# Substitutions at the interface between a minibinder and a RelE/ParE family toxin

The starting design is an 86-residue minibinder that lays its helices 1 and 4 against a RelE/ParE family toxin from a type II toxin-antitoxin system of Alphaproteobacteria.

Target sequence: MFRLRIAAAARADMDSIADFIRRDNPVRAESFIEEVARKIETIAERPMSFPLRTDLEGSFRSALHGSYLVIFGVRDEEVVIARVVHGARDIENLL

Starting design: MSREELAELLREIARRIEERGRGPIDARDLEAVRRVIERLYGREEAERVLEALRSRPSVRPGRPGPFSFLFDVLEVALELRRERRR

This is the structural model for those sequences.
Amino acid sequence: MFRLRIAAAARADMDSIADFIRRDNPVRAESFIEEVARKIETIAERPMSFPLRTDLEGSFRSALHGSYLVIFGVRDEEVVIARVVHGARDIENLL
Amino acid sequence: MSREELAELLREIARRIEERGRGPIDARDLEAVRRVIERLYGREEAERVLEALRSRPSVRPGRPGPFSFLFDVLEVALELRRERRR
Repeated sequence: MFRLRIAAAARADMDSIADFIRRDNPVRAESFIEEVARKIETIAERPMSFPLRTDLEGSFRSALHGSYLVIFGVRDEEVVIARVVHGARDIENLL
Repeated sequence: MSREELAELLREIARRIEERGRGPIDARDLEAVRRVIERLYGREEAERVLEALRSRPSVRPGRPGPFSFLFDVLEVALELRRERRR
């Protein structure tokens, strides 16, 4: 198992997404938060099982959750969750 | 910590975040974490987790986002699991 770090940008991403969902469905915002946290747990256990993003500079990988992507990197037995973004966004400019 | 046990902890924290709103993390949030960890692993592990959390930015006054606390707990819990993996 790798050490996990969640970058400030990813934390801000999650705050924004949860706020967006909460406007229409507070219960769904709660469940979405738990679901993403569980996805991050899976990433930390098996980071190499998720596809490498060859369209991005660096060694970034992505994991899909609903219409969102969790963007992360792996270095020195550490997984860093870099961003959580809607899947249609151009993520190259965010990194 | 098993995957099911971590899920229980994260659900409790997420519920508290939505119930409380965006206010600062307080002693009741830390106590909620303590109760779950103490029930599952005993007092020693609960104290270790709380000590790790007290040093995290999300727990200090002035800066917490509500979901940053949940992620600090996730980081601490997974580090505990990593240490115990052997």

Binder helix 1 follows the target helix bearing E30, E34, R38 and E41. Binder helix 4 presents F67, L70, F71, L74 and L78 to a largely nonpolar surface that includes target L4, I6, M14, I33 and I40. Around this patch, binder D72 and E75 form salt bridges with target R11, and binder R81 pairs with target E41 and E45.

All structures and binding effects described here are computed, not measured. Each variant is made from, and compared with, the current lead, initially the starting design. Substitutions are always in the binder.

## Helix 4 and the end of helix 1

Compared with the current lead, the binder carrying F67→I and F71→N shows a large loss of predicted affinity. In helix 4, binder F67 covers target A18 and I33, while F71 lies against target I6, R11 and M14. The variant cannot be placed reliably, so its contacts are unknown. A polar asparagine plausibly suits this surface poorly, but the two effects are not separated.

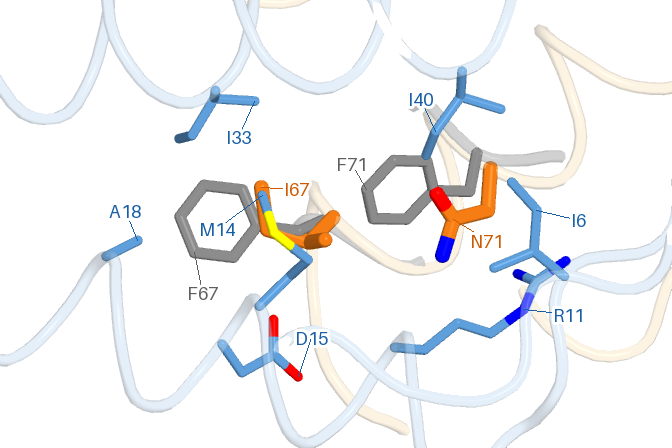
F67→I and F71→N, laid onto the earlier pose near target I6, M14 and I33, with old side chains gray, new ones orange and target residues blue. Only one of the repeated predictions is pictured each time, with dashes for its possible hydrogen bonds; some don't hold up in repeat predictions, and the text doesn't count them.

If the binder acquires R81→A, the complex is expected to be less stable. The helix 4 arginine touches target M1 and bridges to target E41 and E45. Alanine keeps no steady contact, suggesting that this acidic site rewards a long, positive side chain.

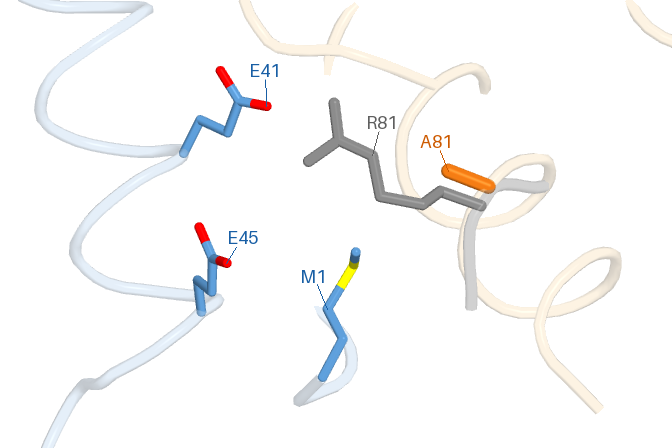
R81→A beside target M1, E41 and E45.

Together, E18→M and F67→T make predicted binding much stronger. In helix 1, methionine gives up a salt bridge to target R22 but spreads its flexible, nonpolar chain across target R22, A29, E30 and I33. In helix 4, threonine leaves target A18, retains target I33, meets target M14, and hydrogen-bonds to target D15 and the backbone of target R11. Either change could account for the gain, and both are carried forward.

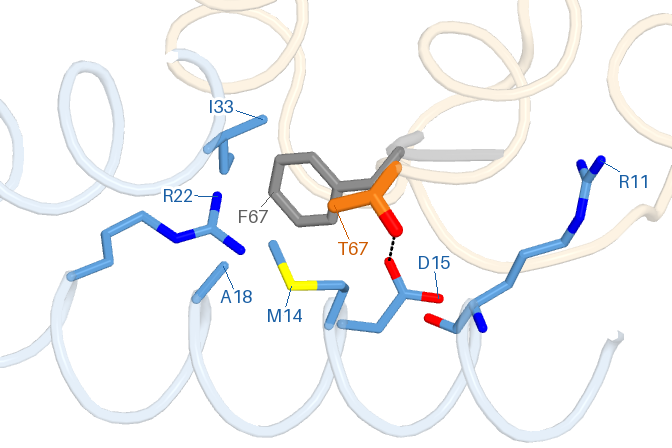
F67→T among target R11, M14, D15 and I33.

Set against this new lead, the R81→K variant is predicted to bind more weakly. Lysine preserves the contact with target M1 and both salt bridges, although binder L78 loses target L4 and binder R82 loses a hydrogen bond to the backbone of target M1. Positive charge alone appears insufficient to replace arginine.

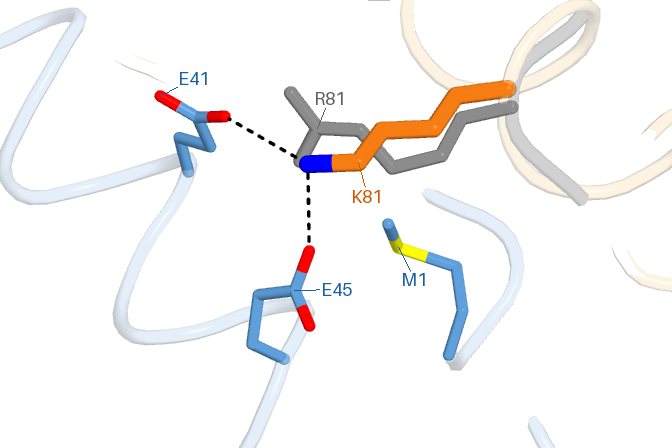
R81→K beside target M1, E41 and E45.

I17→V yields a binder that is modelled to grip the target more firmly. This helix 1 residue only grazes target R22 and I33 as isoleucine, and target I33 as valine. Neighbouring binder M18 now reaches target A18, while a few contacts lapse, including those of binder T67 and F71 with target R11. The smaller side chain may let the methionine settle, though the contacts give no clear explanation. V17 joins the current lead.

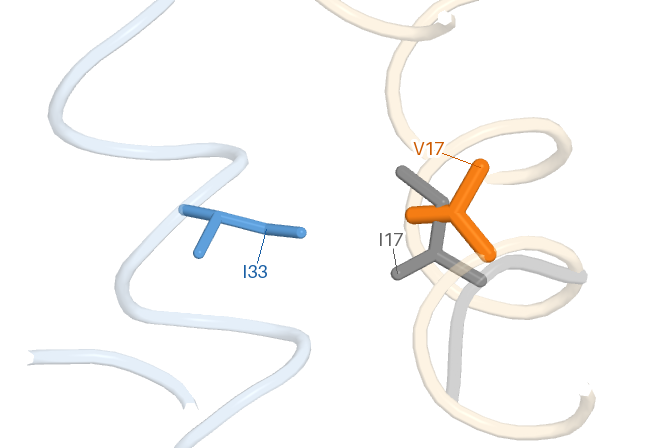
I17→V near target I33.

## The charged rim and adjacent helix 4 positions

With R22→Q and L70→E in place, the binder is predicted to fall far short of the current lead. Binder loop residue R22 pairs with target D19, and binder L70 rests on target I33. No dependable pose emerges for the variant. Removing a salt bridge and bringing a carboxylate to a nonpolar surface could both be costly.

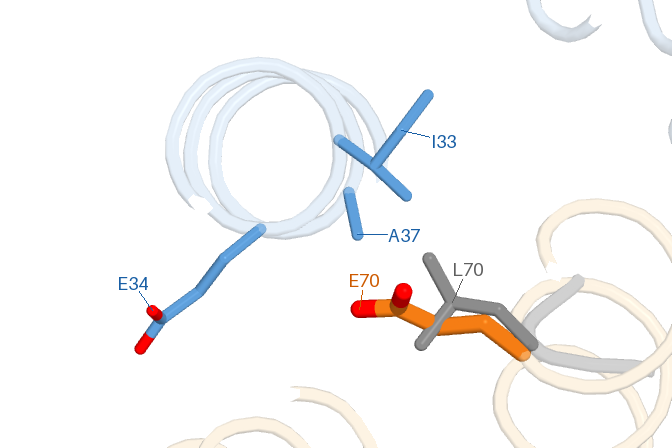
L70→E near target I33, E34 and A37.

The binder carrying R3→Y and S68→D shows a steep drop in computed affinity. Tyrosine, early in helix 1, replaces a like-charge approach to target R38 with a hydrogen bond to target E41, but binder L6, A7 and R11 lose packing contacts. Aspartate turns serine's side-chain hydrogen bond with target R11 into a salt bridge, yet lies close to target D15. Repulsion there, or the lost packing, may outweigh the new bonds.

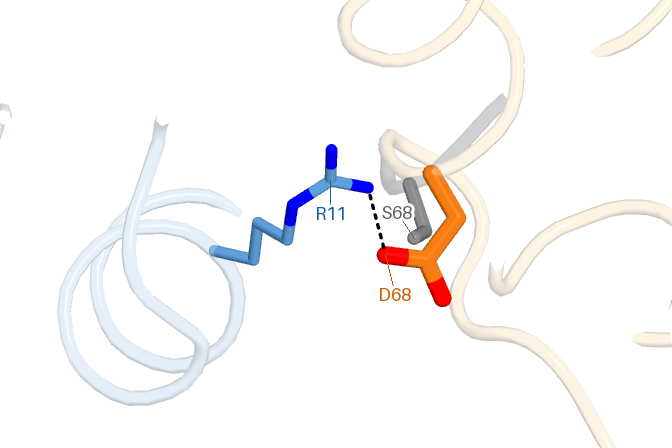
S68→D beside target R11.

When R81→K is introduced into the lead containing V17, the modelled complex is less stable. Lysine again retains target M1, E41 and E45, so the contacts do not explain the loss. Arginine's broad guanidinium group may offer better geometry for engaging both carboxylates.

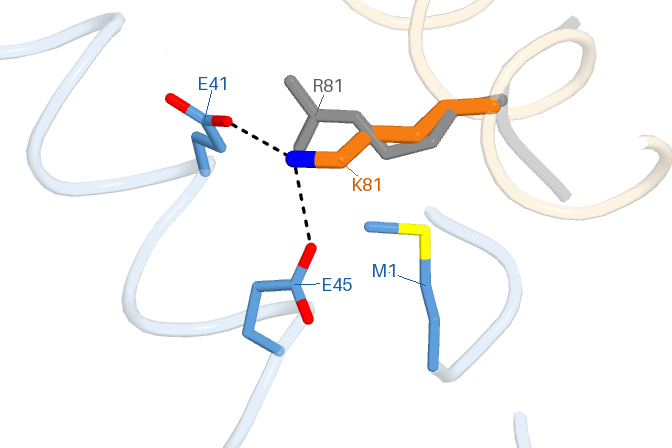
R81→K with target M1, E41 and E45.

R82→F makes predicted binding much weaker. At the end of helix 4, arginine touches target M1 and R3 despite sharing the latter's charge. Phenylalanine removes that repulsion and adds target F2 and E77, but binder R85 loses its salt bridge to target E45, and binder M18 its hydrogen bond to target R22. The extra local contact may come at the expense of the wider fit.

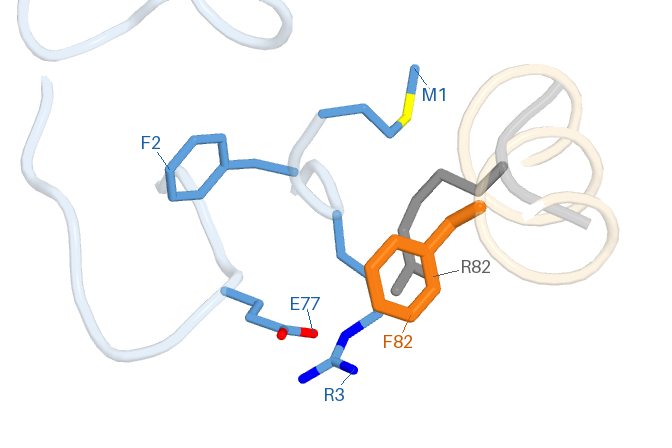
R82→F among target M1, F2, R3 and E77.

Relative to the current lead, the variant with R3→Y and R22→K is expected to bind far more weakly. Tyrosine again hydrogen-bonds to target E41, while lysine fails to maintain the loop's salt bridge to target D19. Binder L6, A7 and R11 lose the same packing in both Y3 variants, which suggests that the ring disturbs helix 1, although it is never tested alone.

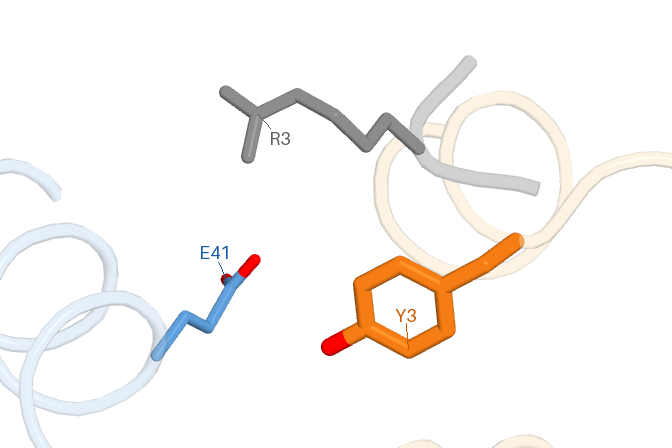
R3→Y beside target E41, with the old binder laid onto the new pose.

## The surface around target I33

Combining L70→I and F71→Y yields a binder predicted to hold the target much less firmly. Isoleucine keeps leucine's contact with target I33. Tyrosine retains target I6, M14 and A37 but exchanges target I40 for R11. Its hydroxyl may be unwelcome in the nonpolar patch, and the β-branched isoleucine may fit the helix less well.

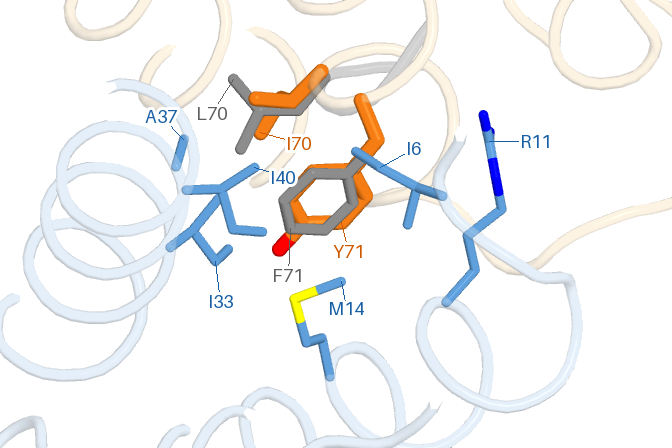
L70→I and F71→Y against target I6, R11, M14, I33, A37 and I40.

With R15→Q and L70→F, the modelled binder greatly underperforms the current lead. Glutamine in helix 1 still touches target E30, but the positive charge is gone and binder E19 now lies near that acid. Phenylalanine extends from target I33 to A37, while binder A7 and A14 lose their contacts. The larger ring may crowd helix 1, compounding a poorer charge match.

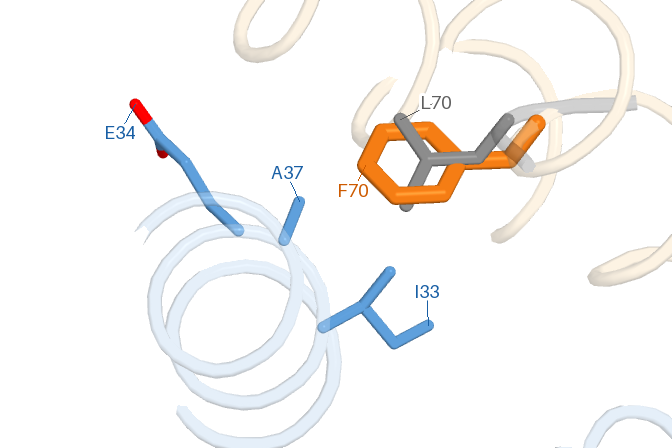
L70→F beside target I33, E34 and A37.

The binder carrying T67→I and S68→W shows a large decline in predicted affinity. Isoleucine covers the same residues as threonine but loses the hydrogen bonds to target D15. Tryptophan meets target A8 and R11 and bonds to target D15, giving up serine's side-chain bond to target R11. Binder M18 also leaves target A18 and I33, so both polar and nonpolar fit may suffer.

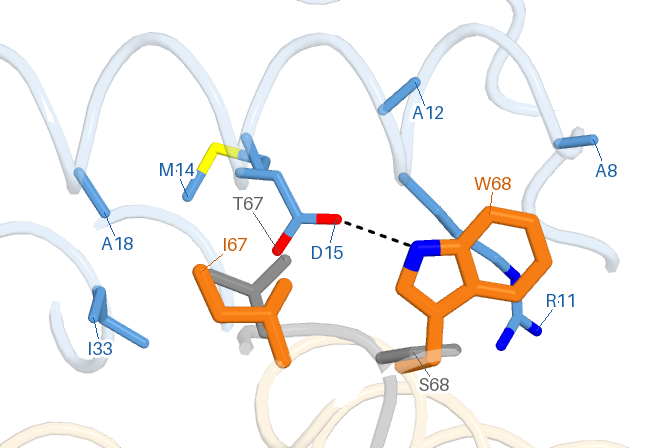
T67→I and S68→W near target A8, R11, M14, D15 and I33.

Should the binder acquire M18→L and T67→F, the complex is expected to be far less stable. Leucine keeps target R22, A29 and E30 but misses target A18 and I33, which methionine reaches. Phenylalanine touches those two instead, while losing target M14 and the side-chain hydrogen bond to target D15. The result is consistent with a preference for a flexible chain paired with a small hydroxyl-bearing one.

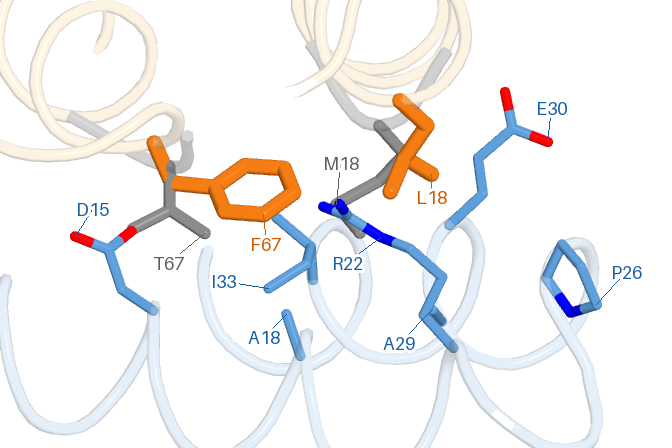
M18→L and T67→F among target D15, A18, R22, A29, E30 and I33.

## Helix 4 along the target's first strand

L78→Y makes computed binding much weaker. Tyrosine keeps leucine's contacts with target M1, L4 and E41 and adds hydrogen bonds to the backbone of target F2 and A44, while binder E75 loses target L4. These contacts do not readily explain so large a loss, though the ring may be too bulky for the site.

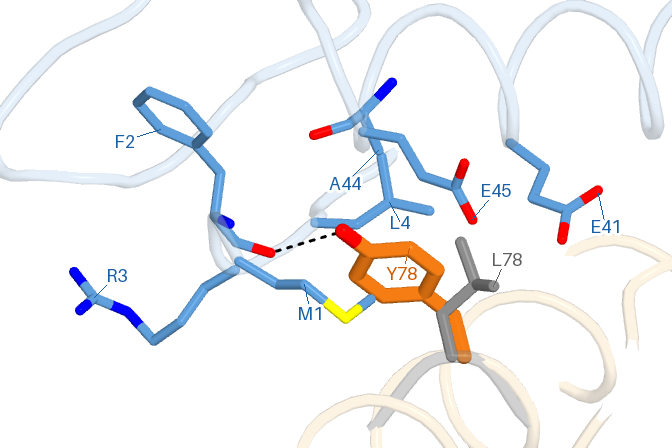
L78→Y among target M1, F2, L4, E41 and A44.

Against the current lead, the variant with E75→F and R81→L is predicted to bind far less tightly. Binder E75 bonds to the backbone of target I6 and pairs with target R11, neither of which a phenyl ring can do. The pose shifts, placing F75 against target I6, R11, M14, A37 and I40, while L81 has no lasting contact. Losing polar links at both positions probably loosens the register of helix 4.

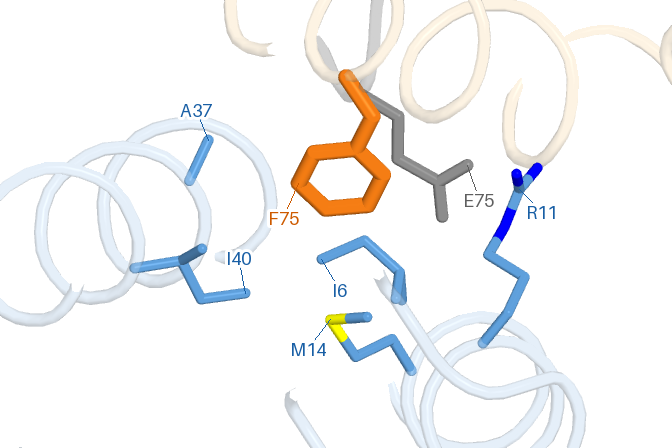
E75→F near target I6, R11, M14, A37 and I40, with the old binder laid onto the new pose.

## Helix 1 along target E30 to E41

A7→L with R11→I yields a binder expected to grip the target much less firmly. Position 7 moves from target R38 to E41, and isoleucine touches target E34 without arginine's salt bridge. Binder E8 and R15 find new salt bridges, but binder L6 and A14 lose their contacts. Bulky nonpolar groups seem poorly matched to this charged stretch.

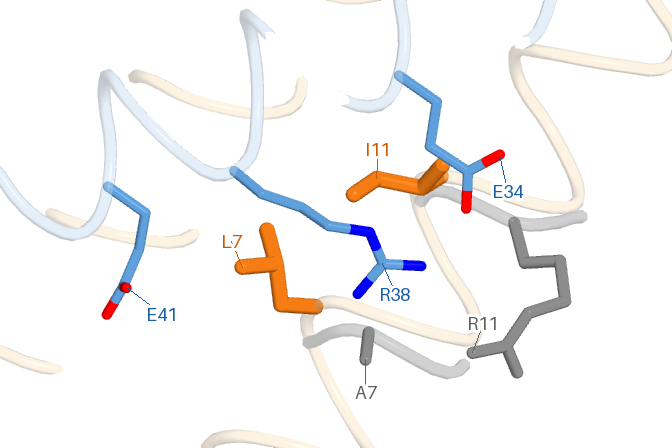
A7→L and R11→I facing target E34, R38 and E41, with the old binder laid onto the new pose.

With L6→I and A14→T in place, the binder is predicted to trail the current lead by a wide margin. Position 6 still meets target E41. Threonine extends alanine's contact with target I33 to target E30 and E34, while binder M18 loses its packing against target A18 and R22. Added bulk may displace the methionine, and both new residues are β-branched, which tends to disfavor helices.

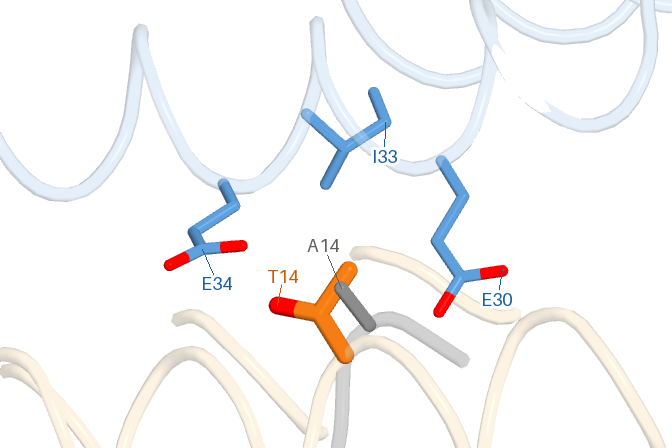
A14→T beside target E30, I33 and E34.

The binder carrying L6→F shows a loss of predicted affinity. Phenylalanine rests against target E41 as leucine does, while the salt bridge to target E45 from binder R85 gives way to one from binder R3. The contacts offer no clear cause.

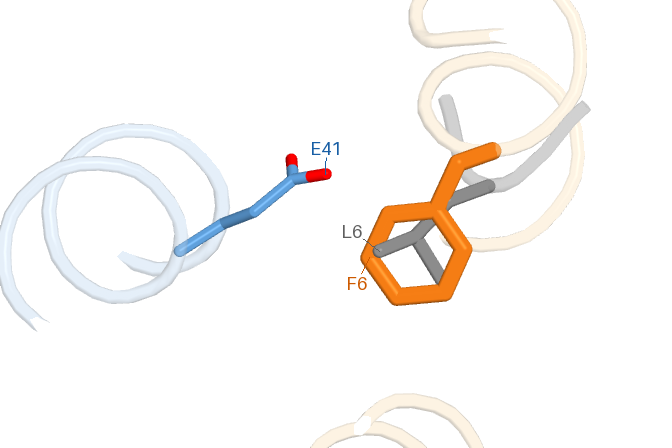
L6→F beside target E41.

## The whole interface

The best design carries I17→V, E18→M and F67→T. It is predicted to bind far better than the starting design, and its interface is modelled with confidence.

Final design: MSREELAELLREIARRVMERGRGPIDARDLEAVRRVIERLYGREEAERVLEALRSRPSVRPGRPGPTSFLFDVLEVALELRRERRR

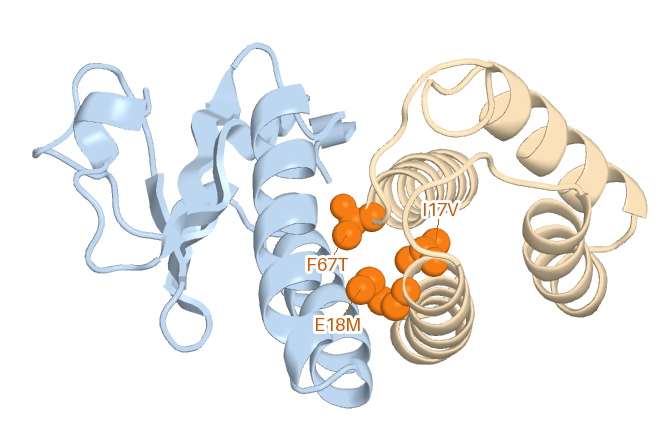
The final complex, with the target pale blue, the binder pale orange and side chains that differ from the start as orange spheres.

The predictions favor a closely fitted nonpolar core, with binder L70, F71, L74 and L78 covering target L4, I6, M14, I33, A37 and I40. Beside it, they favor a flexible methionine at binder position 18, valine at 17, and a threonine at 67 that hydrogen-bonds to target D15. Methionine and threonine are supported as a pair, and the role of binder L74 is inferred from contacts alone.

Around the core, the favored design matches the target's polar groups. Binder S68, D72 and E75 engage target R11, and binder arginines 11, 22 and 81 meet target E34, D19 and the E41/E45 pair, respectively. At position 81, arginine is predicted to outperform both lysine and alanine.

The predictions argue against the aromatic replacements tried at binder positions 6, 78 and 82. Less directly, through paired substitutions, they also argue against polar groups in the core, tyrosine at position 3, and enlarging binder A7 or A14. Several variants gain contacts yet lose predicted affinity, so an added contact is best judged alongside what it displaces elsewhere.